A binder for this site on a bacterial GIY-YIG domain-containing protein faces a mixed chemical problem. Greasy side chains lie among acidic and basic ones on the target's helices, while a nearby strand and loops offer hydroxyl groups and exposed backbone. Whatever covers this surface has to compensate for the water it displaces.

The target sequence is: MKRPAIYMMTNKPNGTLYIGVTSHLIQRVFQHKNGITPGFTDRYNCKKLVYYEFFDDMENAILREKKLKGGPRKQKVRLIESINPEWIDLYEPICT

The starting design, an 81-residue minibinder, is: SKDYEKLGEFIDKFDIDLKKVKKDVGKVEKNLSSSTLLEFNKASAELQKAEDIKDPKLKRKASAKLTKVLKDMYLEAKKNQ

Modelled complex:
Amino acid sequence: MKRPAIYMMTNKPNGTLYIGVTSHLIQRVFQHKNGITPGFTDRYNCKKLVYYEFFDDMENAILREKKLKGGPRKQKVRLIESINPEWIDLYEPICT
Amino acid sequence: SKDYEKLGEFIDKFDIDLKKVKKDVGKVEKNLSSSTLLEFNKASAELQKAEDIKDPKLKRKASAKLTKVLKDMYLEAKKNQ
Repeated sequence: MKRPAIYMMTNKPNGTLYIGVTSHLIQRVFQHKNGITPGFTDRYNCKKLVYYEFFDDMENAILREKKLKGGPRKQKVRLIESINPEWIDLYEPICT
Repeated sequence: SKDYEKLGEFIDKFDIDLKKVKKDVGKVEKNLSSSTLLEFNKASAELQKAEDIKDPKLKRKASAKLTKVLKDMYLEAKKNQ
């Protein structure tokens, strides 16, 4: 089932951040973790899912991603820590 | 119809099918500015070149640029429908 989402990947707590948008969160994060998506997350070893947010449509997800990418790092860190203060990898929890 | 939604399918793909994406962009072309279409044509040409010379590094770079343009197209096409 398609479910638009934004998500953030990192390499370590308070580390390098990658922001993405997808309609298949579990599949997309799996691809990042296994280097199937060559690019930023593979280059900077951003293999941990630390934040995600679901939307009712792809437009709102794209708009949210664009706003966060253009915004300050502190905004992204506050979002992560509001739901994930210890910066744990959220991947296995969303797989169940 | 919601032809712009088909552009979203390419956002989730690693290996963008240039023939298919050009077809789906054509369905929403009247809802896009000339500058947006120019950026799409440039990004598509870069990806086509990367595929022709079989350069995976250039392909990754060109694919990322095209995906960014497709996100902008999605928003513009929906707004102007």

All structures and changes in binding described here are computed, and none has been checked by experiment. Each step modifies the running best, which is initially the starting design.

## Step 1: K71F

K71, on binder helix 4, rests against target V21 and I62 and forms a salt bridge with E65, close to the like charge of K69. The K71F variant is predicted to bind far less strongly than the running best. It cannot be placed reliably on the target, so its contacts are unknown. A rigid, nonpolar ring may be ill suited to this charged neighbourhood, and lysine stays.

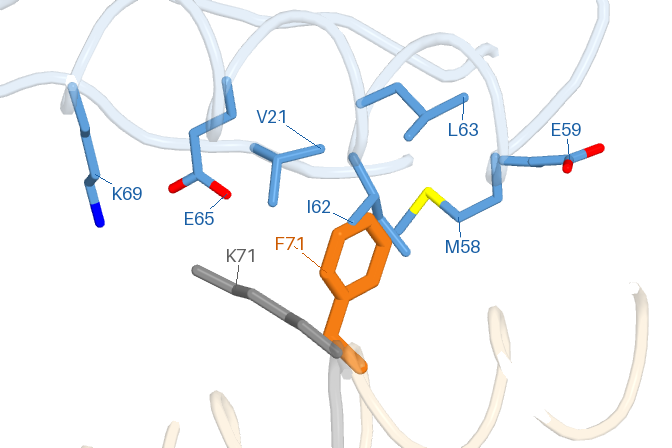
K71F laid onto the earlier design's pose, with the old side chain gray, the new one orange and target residues, including V21, I62, E65 and K69, blue. Dashes in these pictures mark polar contacts in a single prediction; a bond that most other predictions lack is treated as absent in the text.

## Step 2: I11L and F14P

I11, on binder helix 1, touches target M58, while F14, in the following loop, lies against target R28, Q31, I36 and T37. The doubly substituted binder is modelled to grip the target far more tightly, and it becomes the running best.

L11 reaches target V21, M58 and I62, and its backbone hydrogen-bonds to R28. P14 keeps target Q31 and I36. Elsewhere, binder D12 gains a backbone hydrogen bond to target Q31, binder D15 meets target P38, and binder R60 shifts from P38 to G39. Leucine probably fits the hydrophobic patch better, and proline may steady the loop, but their contributions cannot be separated.

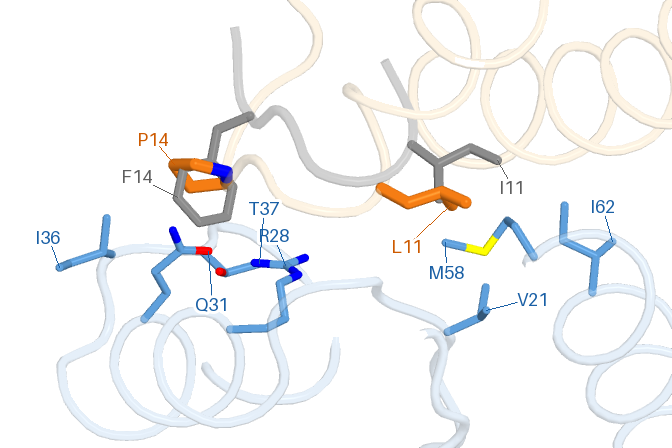
I11L and F14P with target V21, R28, Q31, I36, T37, M58 and I62.

## Step 3: R60K

R60, on binder helix 4, touches target G39 and sits near the positive charge of R43. The expectation is that R60K weakens binding, so it is set aside. Lysine has the same neighbours and the same repulsion, which leaves the decline unexplained locally. The cost may lie farther away, where binder L11 loses its hydrogen bond to target R28 and binder D15 leaves target P38.

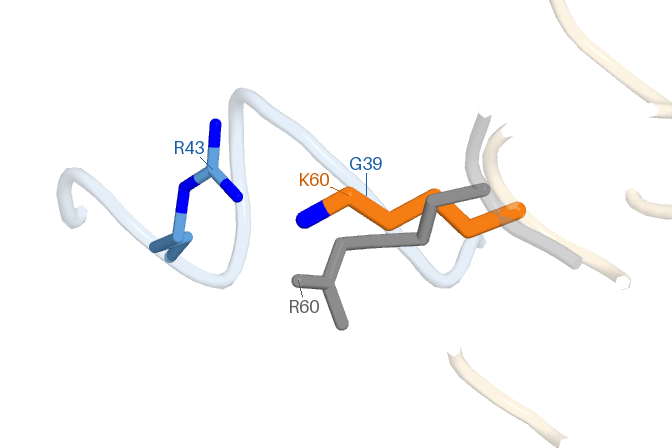
R60K beside target G39 and R43.

## Step 4: D12Q

D12, on binder helix 1, hydrogen-bonds to target T22 and S23, including the backbone of S23, and uses its own backbone to bond with Q31. Against the target, the D12Q form is predicted to perform far worse than the running best. No dependable bound arrangement emerges. Glutamine is longer and neutral, so it probably cannot reproduce this compact network.

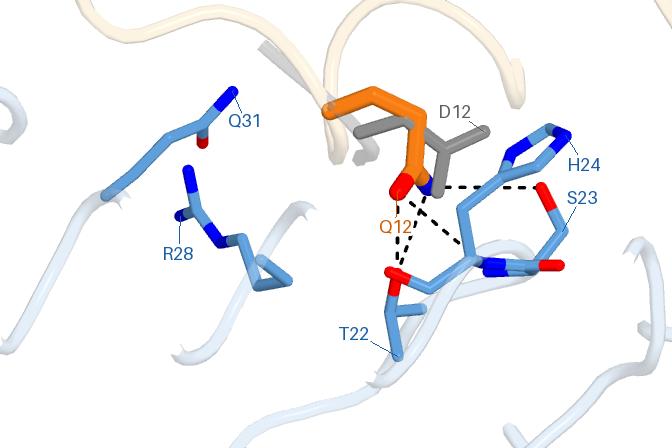
D12Q with target T22, S23, H24, R28 and Q31.

## Step 5: D12H

Binder D12, still bonded to target T22 and S23, now becomes histidine. With D12H, the binder is expected to bind the target much less avidly. Its placement is again uncertain. An imidazole ring can form hydrogen bonds, but it seems a poor substitute for a small carboxylate that accepts several at once. Aspartate is retained.

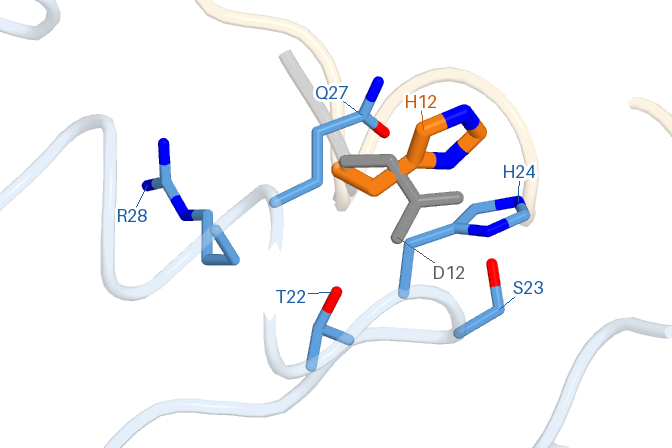
D12H with target T22, S23, H24, Q27 and R28.

## Step 6: L11R

Binder L11 nestles against target V21, M58 and I62. Predicted binding with L11R worsens sharply, and leucine stays. The binder adopts a different pose, in which R11 has no lasting contact with the target. The likely obstacle is the cost of stripping water from a charged group to press it onto a nonpolar surface.

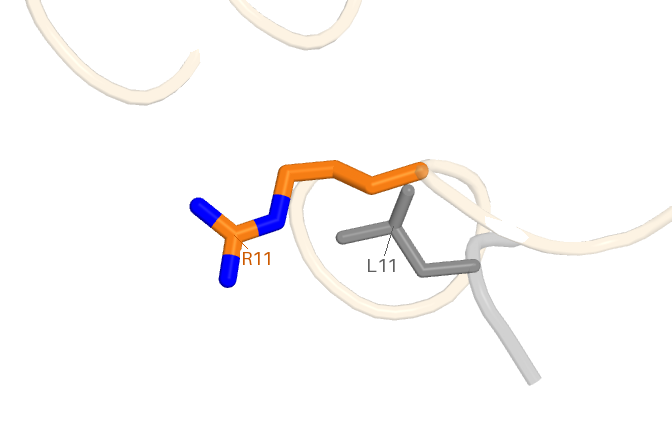
L11R, with the old binder laid onto the new pose and no target residue near enough to draw.

## Step 7: K13E and K71V

K13, in the binder loop, only grazes target R28 and Q31, while binder K71 touches target I62 and pairs with E65. The variant carrying both substitutions is computed to bind far less strongly than the running best, and neither is kept. There is no trustworthy pose to inspect. Short, branched valine may suit the helix and its charged surroundings poorly, but the charge reversal in the loop could also be responsible.

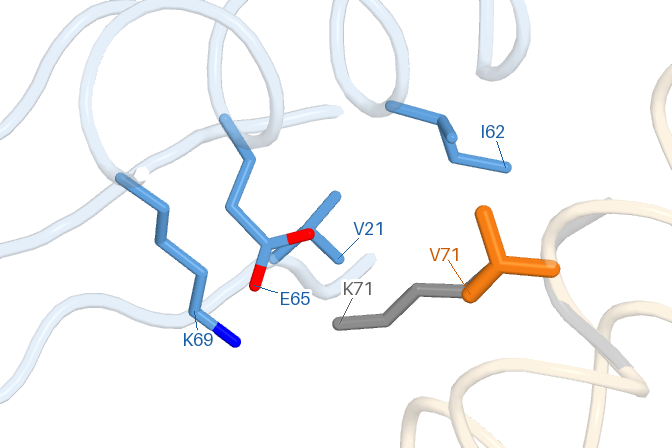
K71V laid onto the earlier design's pose, with target V21, I62, E65 and K69.

## Step 8: K13Q and L75M

Binder K13 lies at the fringe of target R28 and Q31, and L75, on binder helix 4, sits against target E59, I62 and L63. This form of the binder is modelled to grip the target far less tightly and is dropped.

M75 keeps the same partners. Q13 gains a backbone hydrogen bond to target R28 as binder L11 loses its own. These modest changes do not explain so large a decline, and neither substitution can be singled out.

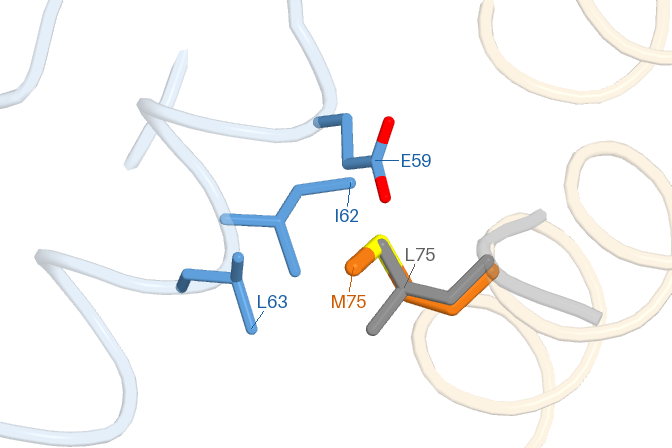
L75M against target E59, I62 and L63.

## Step 9: E9R and D72E

E9, on binder helix 1, brushes target K2, and D72, on helix 4, forms a salt bridge with target K66. The prediction is that E9R with D72E greatly weakens binding, so the running best is unchanged.

R9 finds no stable partner, E72 hardly contacts K66, and binder L11 loses its bond to target R28. Glutamate preserves the charge at position 72, but its extra length may spoil the geometry. Arginine near target K2 could contribute too.

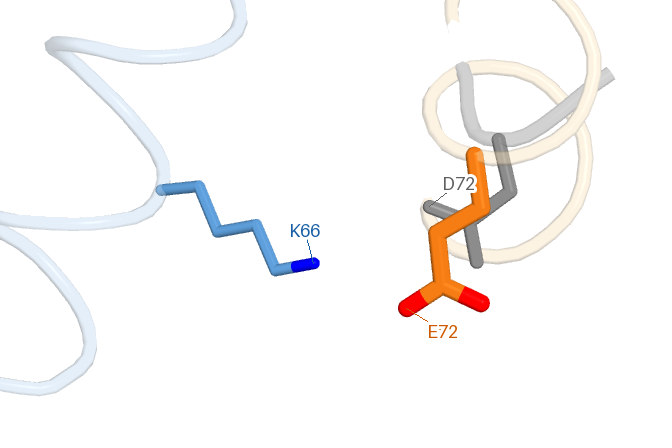
D72E beside target K66.

## Step 10: R60E

Binder R60 still rests on target G39, near the like charge of R43. Against the target, the R60E form is predicted to perform better than the running best and takes its place. E60 keeps the G39 contact and forms a salt bridge with R43. Turning repulsion into attraction, which lysine could not do, is the likely source of the gain.

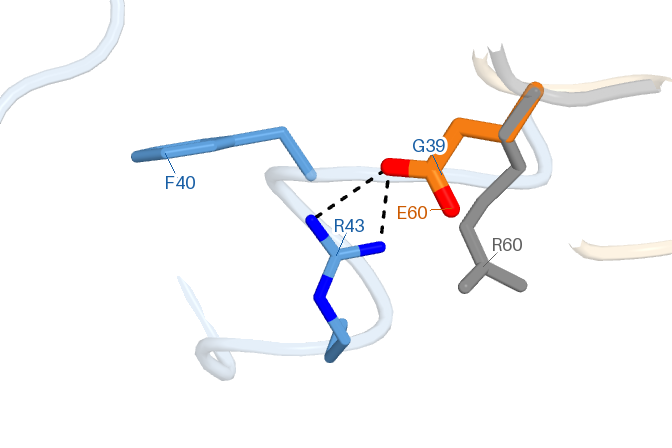
R60E with target G39, F40 and R43.

## Step 11: D15G and K71F

D15, in the binder loop, touches target P38, while binder K71 contacts target I62 and E65. With D15G and K71F, the binder is expected to bind far less avidly, and both are discarded. No convincing complex is obtained. K71F was damaging alone in step 1 and may be sufficient here, so any cost of loosening the loop with glycine remains unknown.

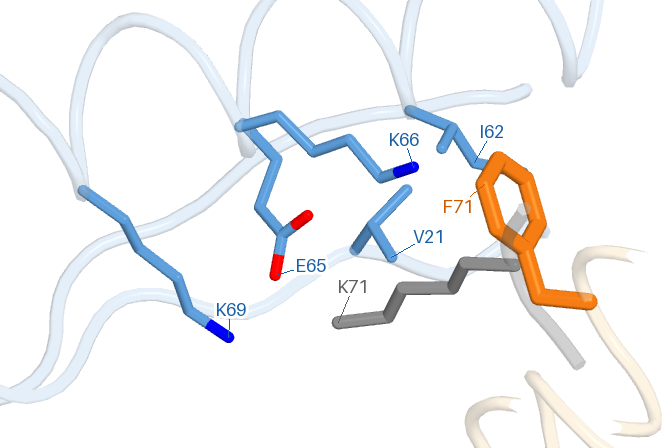
K71F with target V21, I62, E65, K66 and K69.

## Step 12: L11S

Binder L11 spans target V21, M58 and I62. Computed binding with L11S worsens greatly, so leucine remains. Serine touches only V21, apparently being too small and polar to cover the patch. Other contacts of the running best also disappear: the salt bridge from binder E9 to target K2, and the packing of binder P14 and D15 against target T37 and P38, respectively.

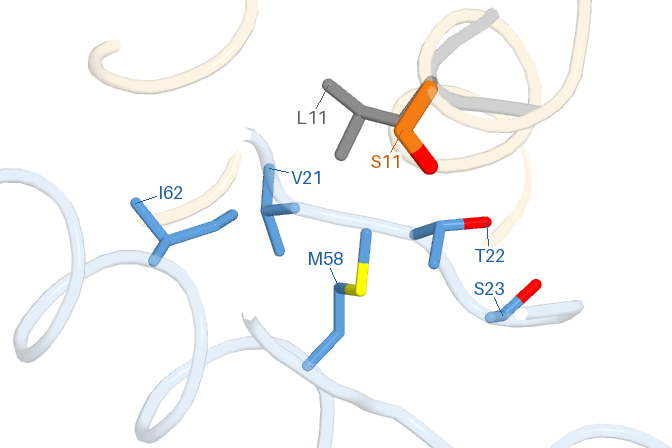
L11S with target V21, T22, S23, M58 and I62.

## Step 13: L11K

Lysine now replaces binder L11 on the same patch of target V21, M58 and I62. The L11K variant is predicted to bind far less strongly than the running best and is not kept. The pose changes, leaving K11 without a persistent partner. As with arginine, a long hydrocarbon stem does not seem to make up for a charged tip.

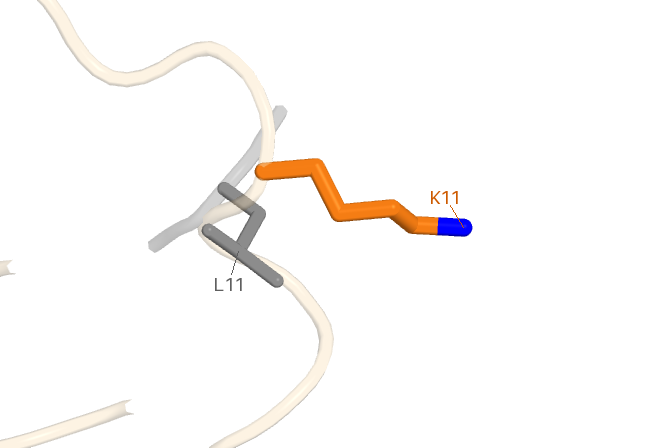
L11K, with the old binder laid onto the new pose and no target residue within drawing range.

## Step 14: E60P and L75T

Binder E60 touches target G39 and pairs with R43, while binder L75 covers target E59, I62 and L63. The form with both substitutions is modelled to grip much less tightly and is set aside.

P60 loses the salt bridge and only skims G39, and T75 no longer reaches L63. Binder K13 gains a backbone bond to target R28, but binder E9 and P14 lose target K2 and T37, respectively. Proline and threonine are both less favourable in a helix than the residues they replace, so either could add strain to the lost contacts.

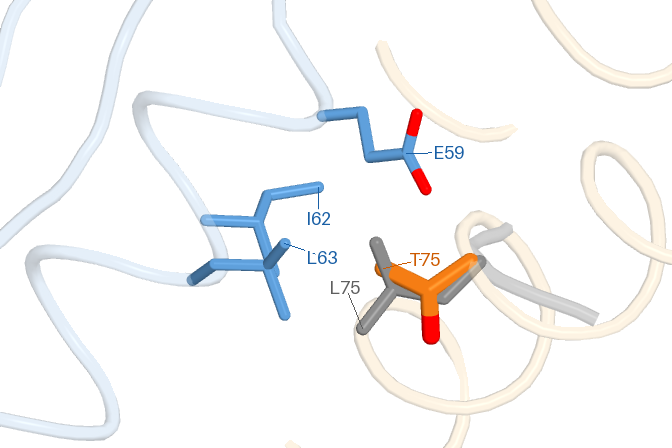
L75T against target E59, I62 and L63.

## Step 15: K71E

Binder K71 lies on target I62, attracted by E65 and repelled by K69. The expectation is that K71E leaves binding about unchanged, and the running best keeps lysine.

E71 still touches I62 but now faces a like charge in E65. The binder also loses its E9 bridge to target K2 and its D12 backbone bond to target Q31. The salt bridge to E65 therefore appears dispensable. Given the phenylalanine and valine variants, a flexible side chain with a charged end may matter more here than the sign of the charge.

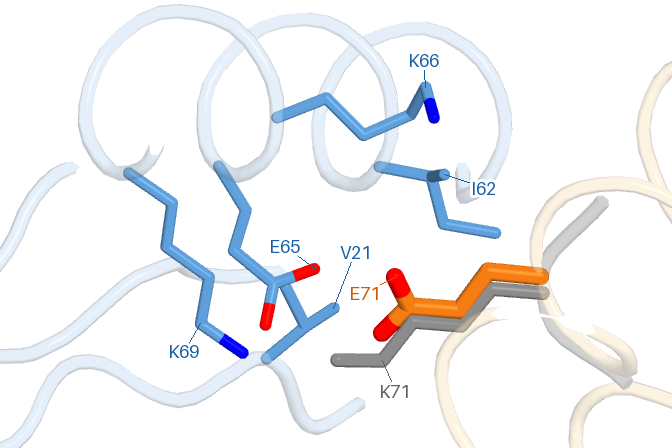
K71E with target V21, I62, E65, K66 and K69.

## Step 16: E60S and K78R

Binder E60 pairs with target R43, and K78, on binder helix 4, both touches and pairs with target E59. Against the target, the form with E60S and K78R is computed to perform worse than the running best, and neither is carried forward.

S60 hydrogen-bonds to R43, while R78 bridges to both target D57 and E59. Giving up the charge pair at position 60 may outweigh the added one, although neither substitution is tested alone.

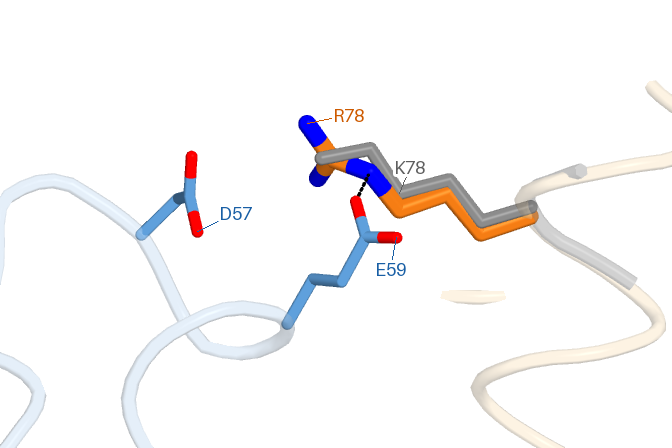
K78R with target D57 and E59.

## Step 17: Y74S

Y74, on binder helix 4, lies across target M58, E59 and I62. With Y74S, the binder is expected to bind far less avidly, so tyrosine stays. The binder settles differently, and S74 makes no consistent contact. The broad aromatic ring probably supplies packing that holds this helix in position.

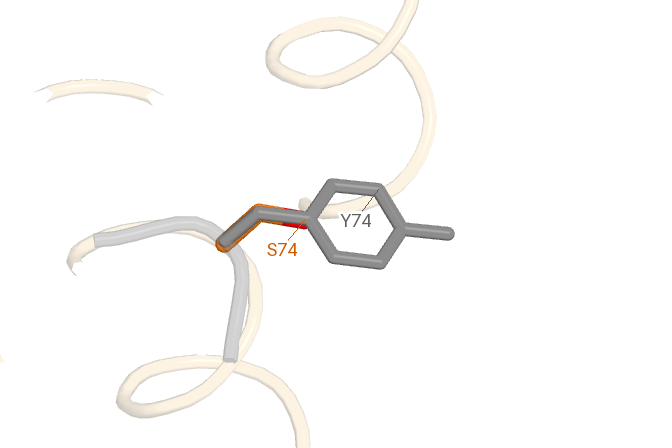
Y74S, with the old binder laid onto the new pose and no target residue close enough to show.

## Step 18: G8A

G8, on binder helix 1, has no sustained contact with the target. Predicted binding with G8A improves, making this variant the running best. The new methyl group touches target M58, although binder L11 gives up target I62. Alanine plausibly fills a small gap, and it may also stabilise the helix relative to glycine.

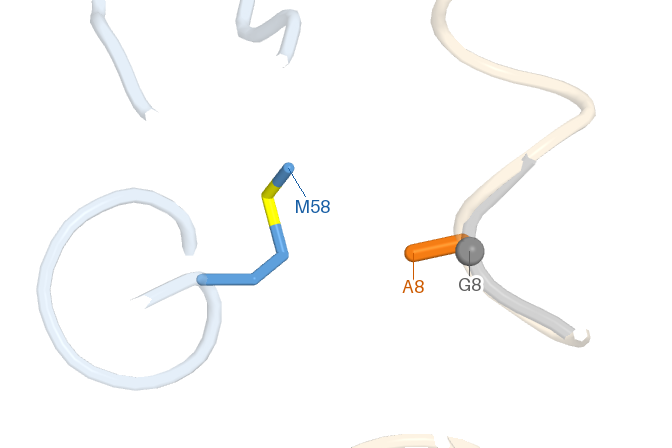
G8A beside target M58.

## Step 19: P14N

In the running best, binder P14 rests against target I36 and T37. The P14N variant is predicted to bind far less strongly, and proline is retained. N14 keeps only T37, while binder E9, L11 and D12 lose their polar links to target K2, R28 and Q31, respectively. Such scattered losses suggest that proline helps to organise the neighbouring chain as well as providing nonpolar contact.

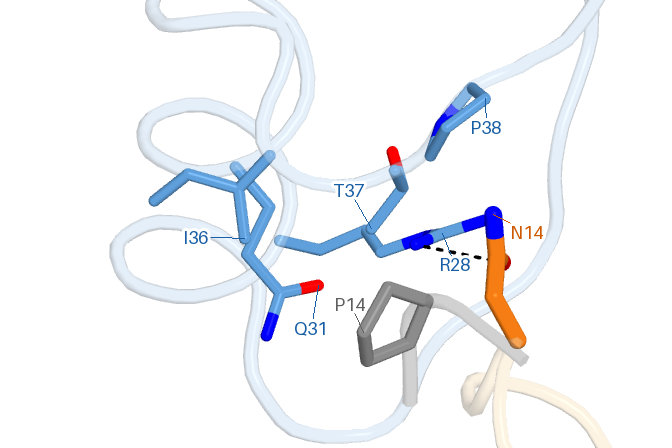
P14N with target R28, Q31, I36, T37 and P38.

## The overall best and what the target favours

The highest-ranked design carries G8A, I11L, F14P and R60E, and it is predicted to bind far better than the start, with a confidently modelled interface.

Its sequence is: SKDYEKLAEFLDKPDIDLKKVKKDVGKVEKNLSSSTLLEFNKASAELQKAEDIKDPKLKEKASAKLTKVLKDMYLEAKKNQ

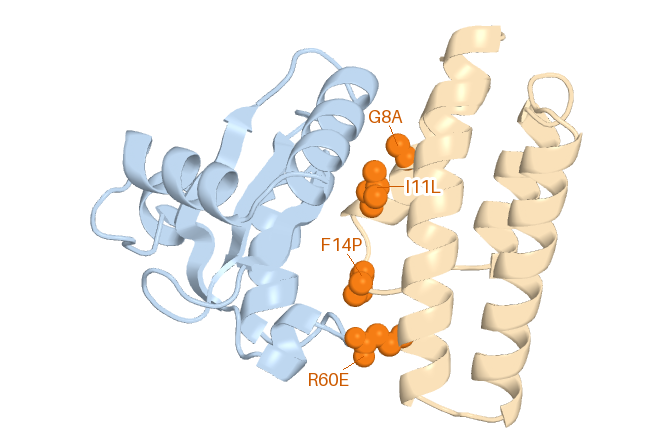
The whole final complex, with the target pale blue, the binder pale orange and side chains that differ from the start shown as orange spheres.

The predictions favour nonpolar coverage of target V21, M58, I62 and L63. The binder supplies it with alanine at 8, leucine at 11, an aromatic ring at 74 and leucine at 75, though the evidence for 75 comes only from paired substitutions. Beside this patch, they favour aspartate at binder position 12 to bond with target T22 and S23, and proline at 14 against target I36 and T37.

Around the edge, an acid at binder position 60 is preferred opposite target R43. Binder D72 and K78 complement target K66 and E59, although neither is varied alone, and position 71 accepts lysine or glutamate about equally.

The predictions argue against charged or small polar residues at binder position 11, glutamine or histidine at 12, asparagine at 14, a positive charge at 60, phenylalanine at 71 and trimming the ring at 74 to serine.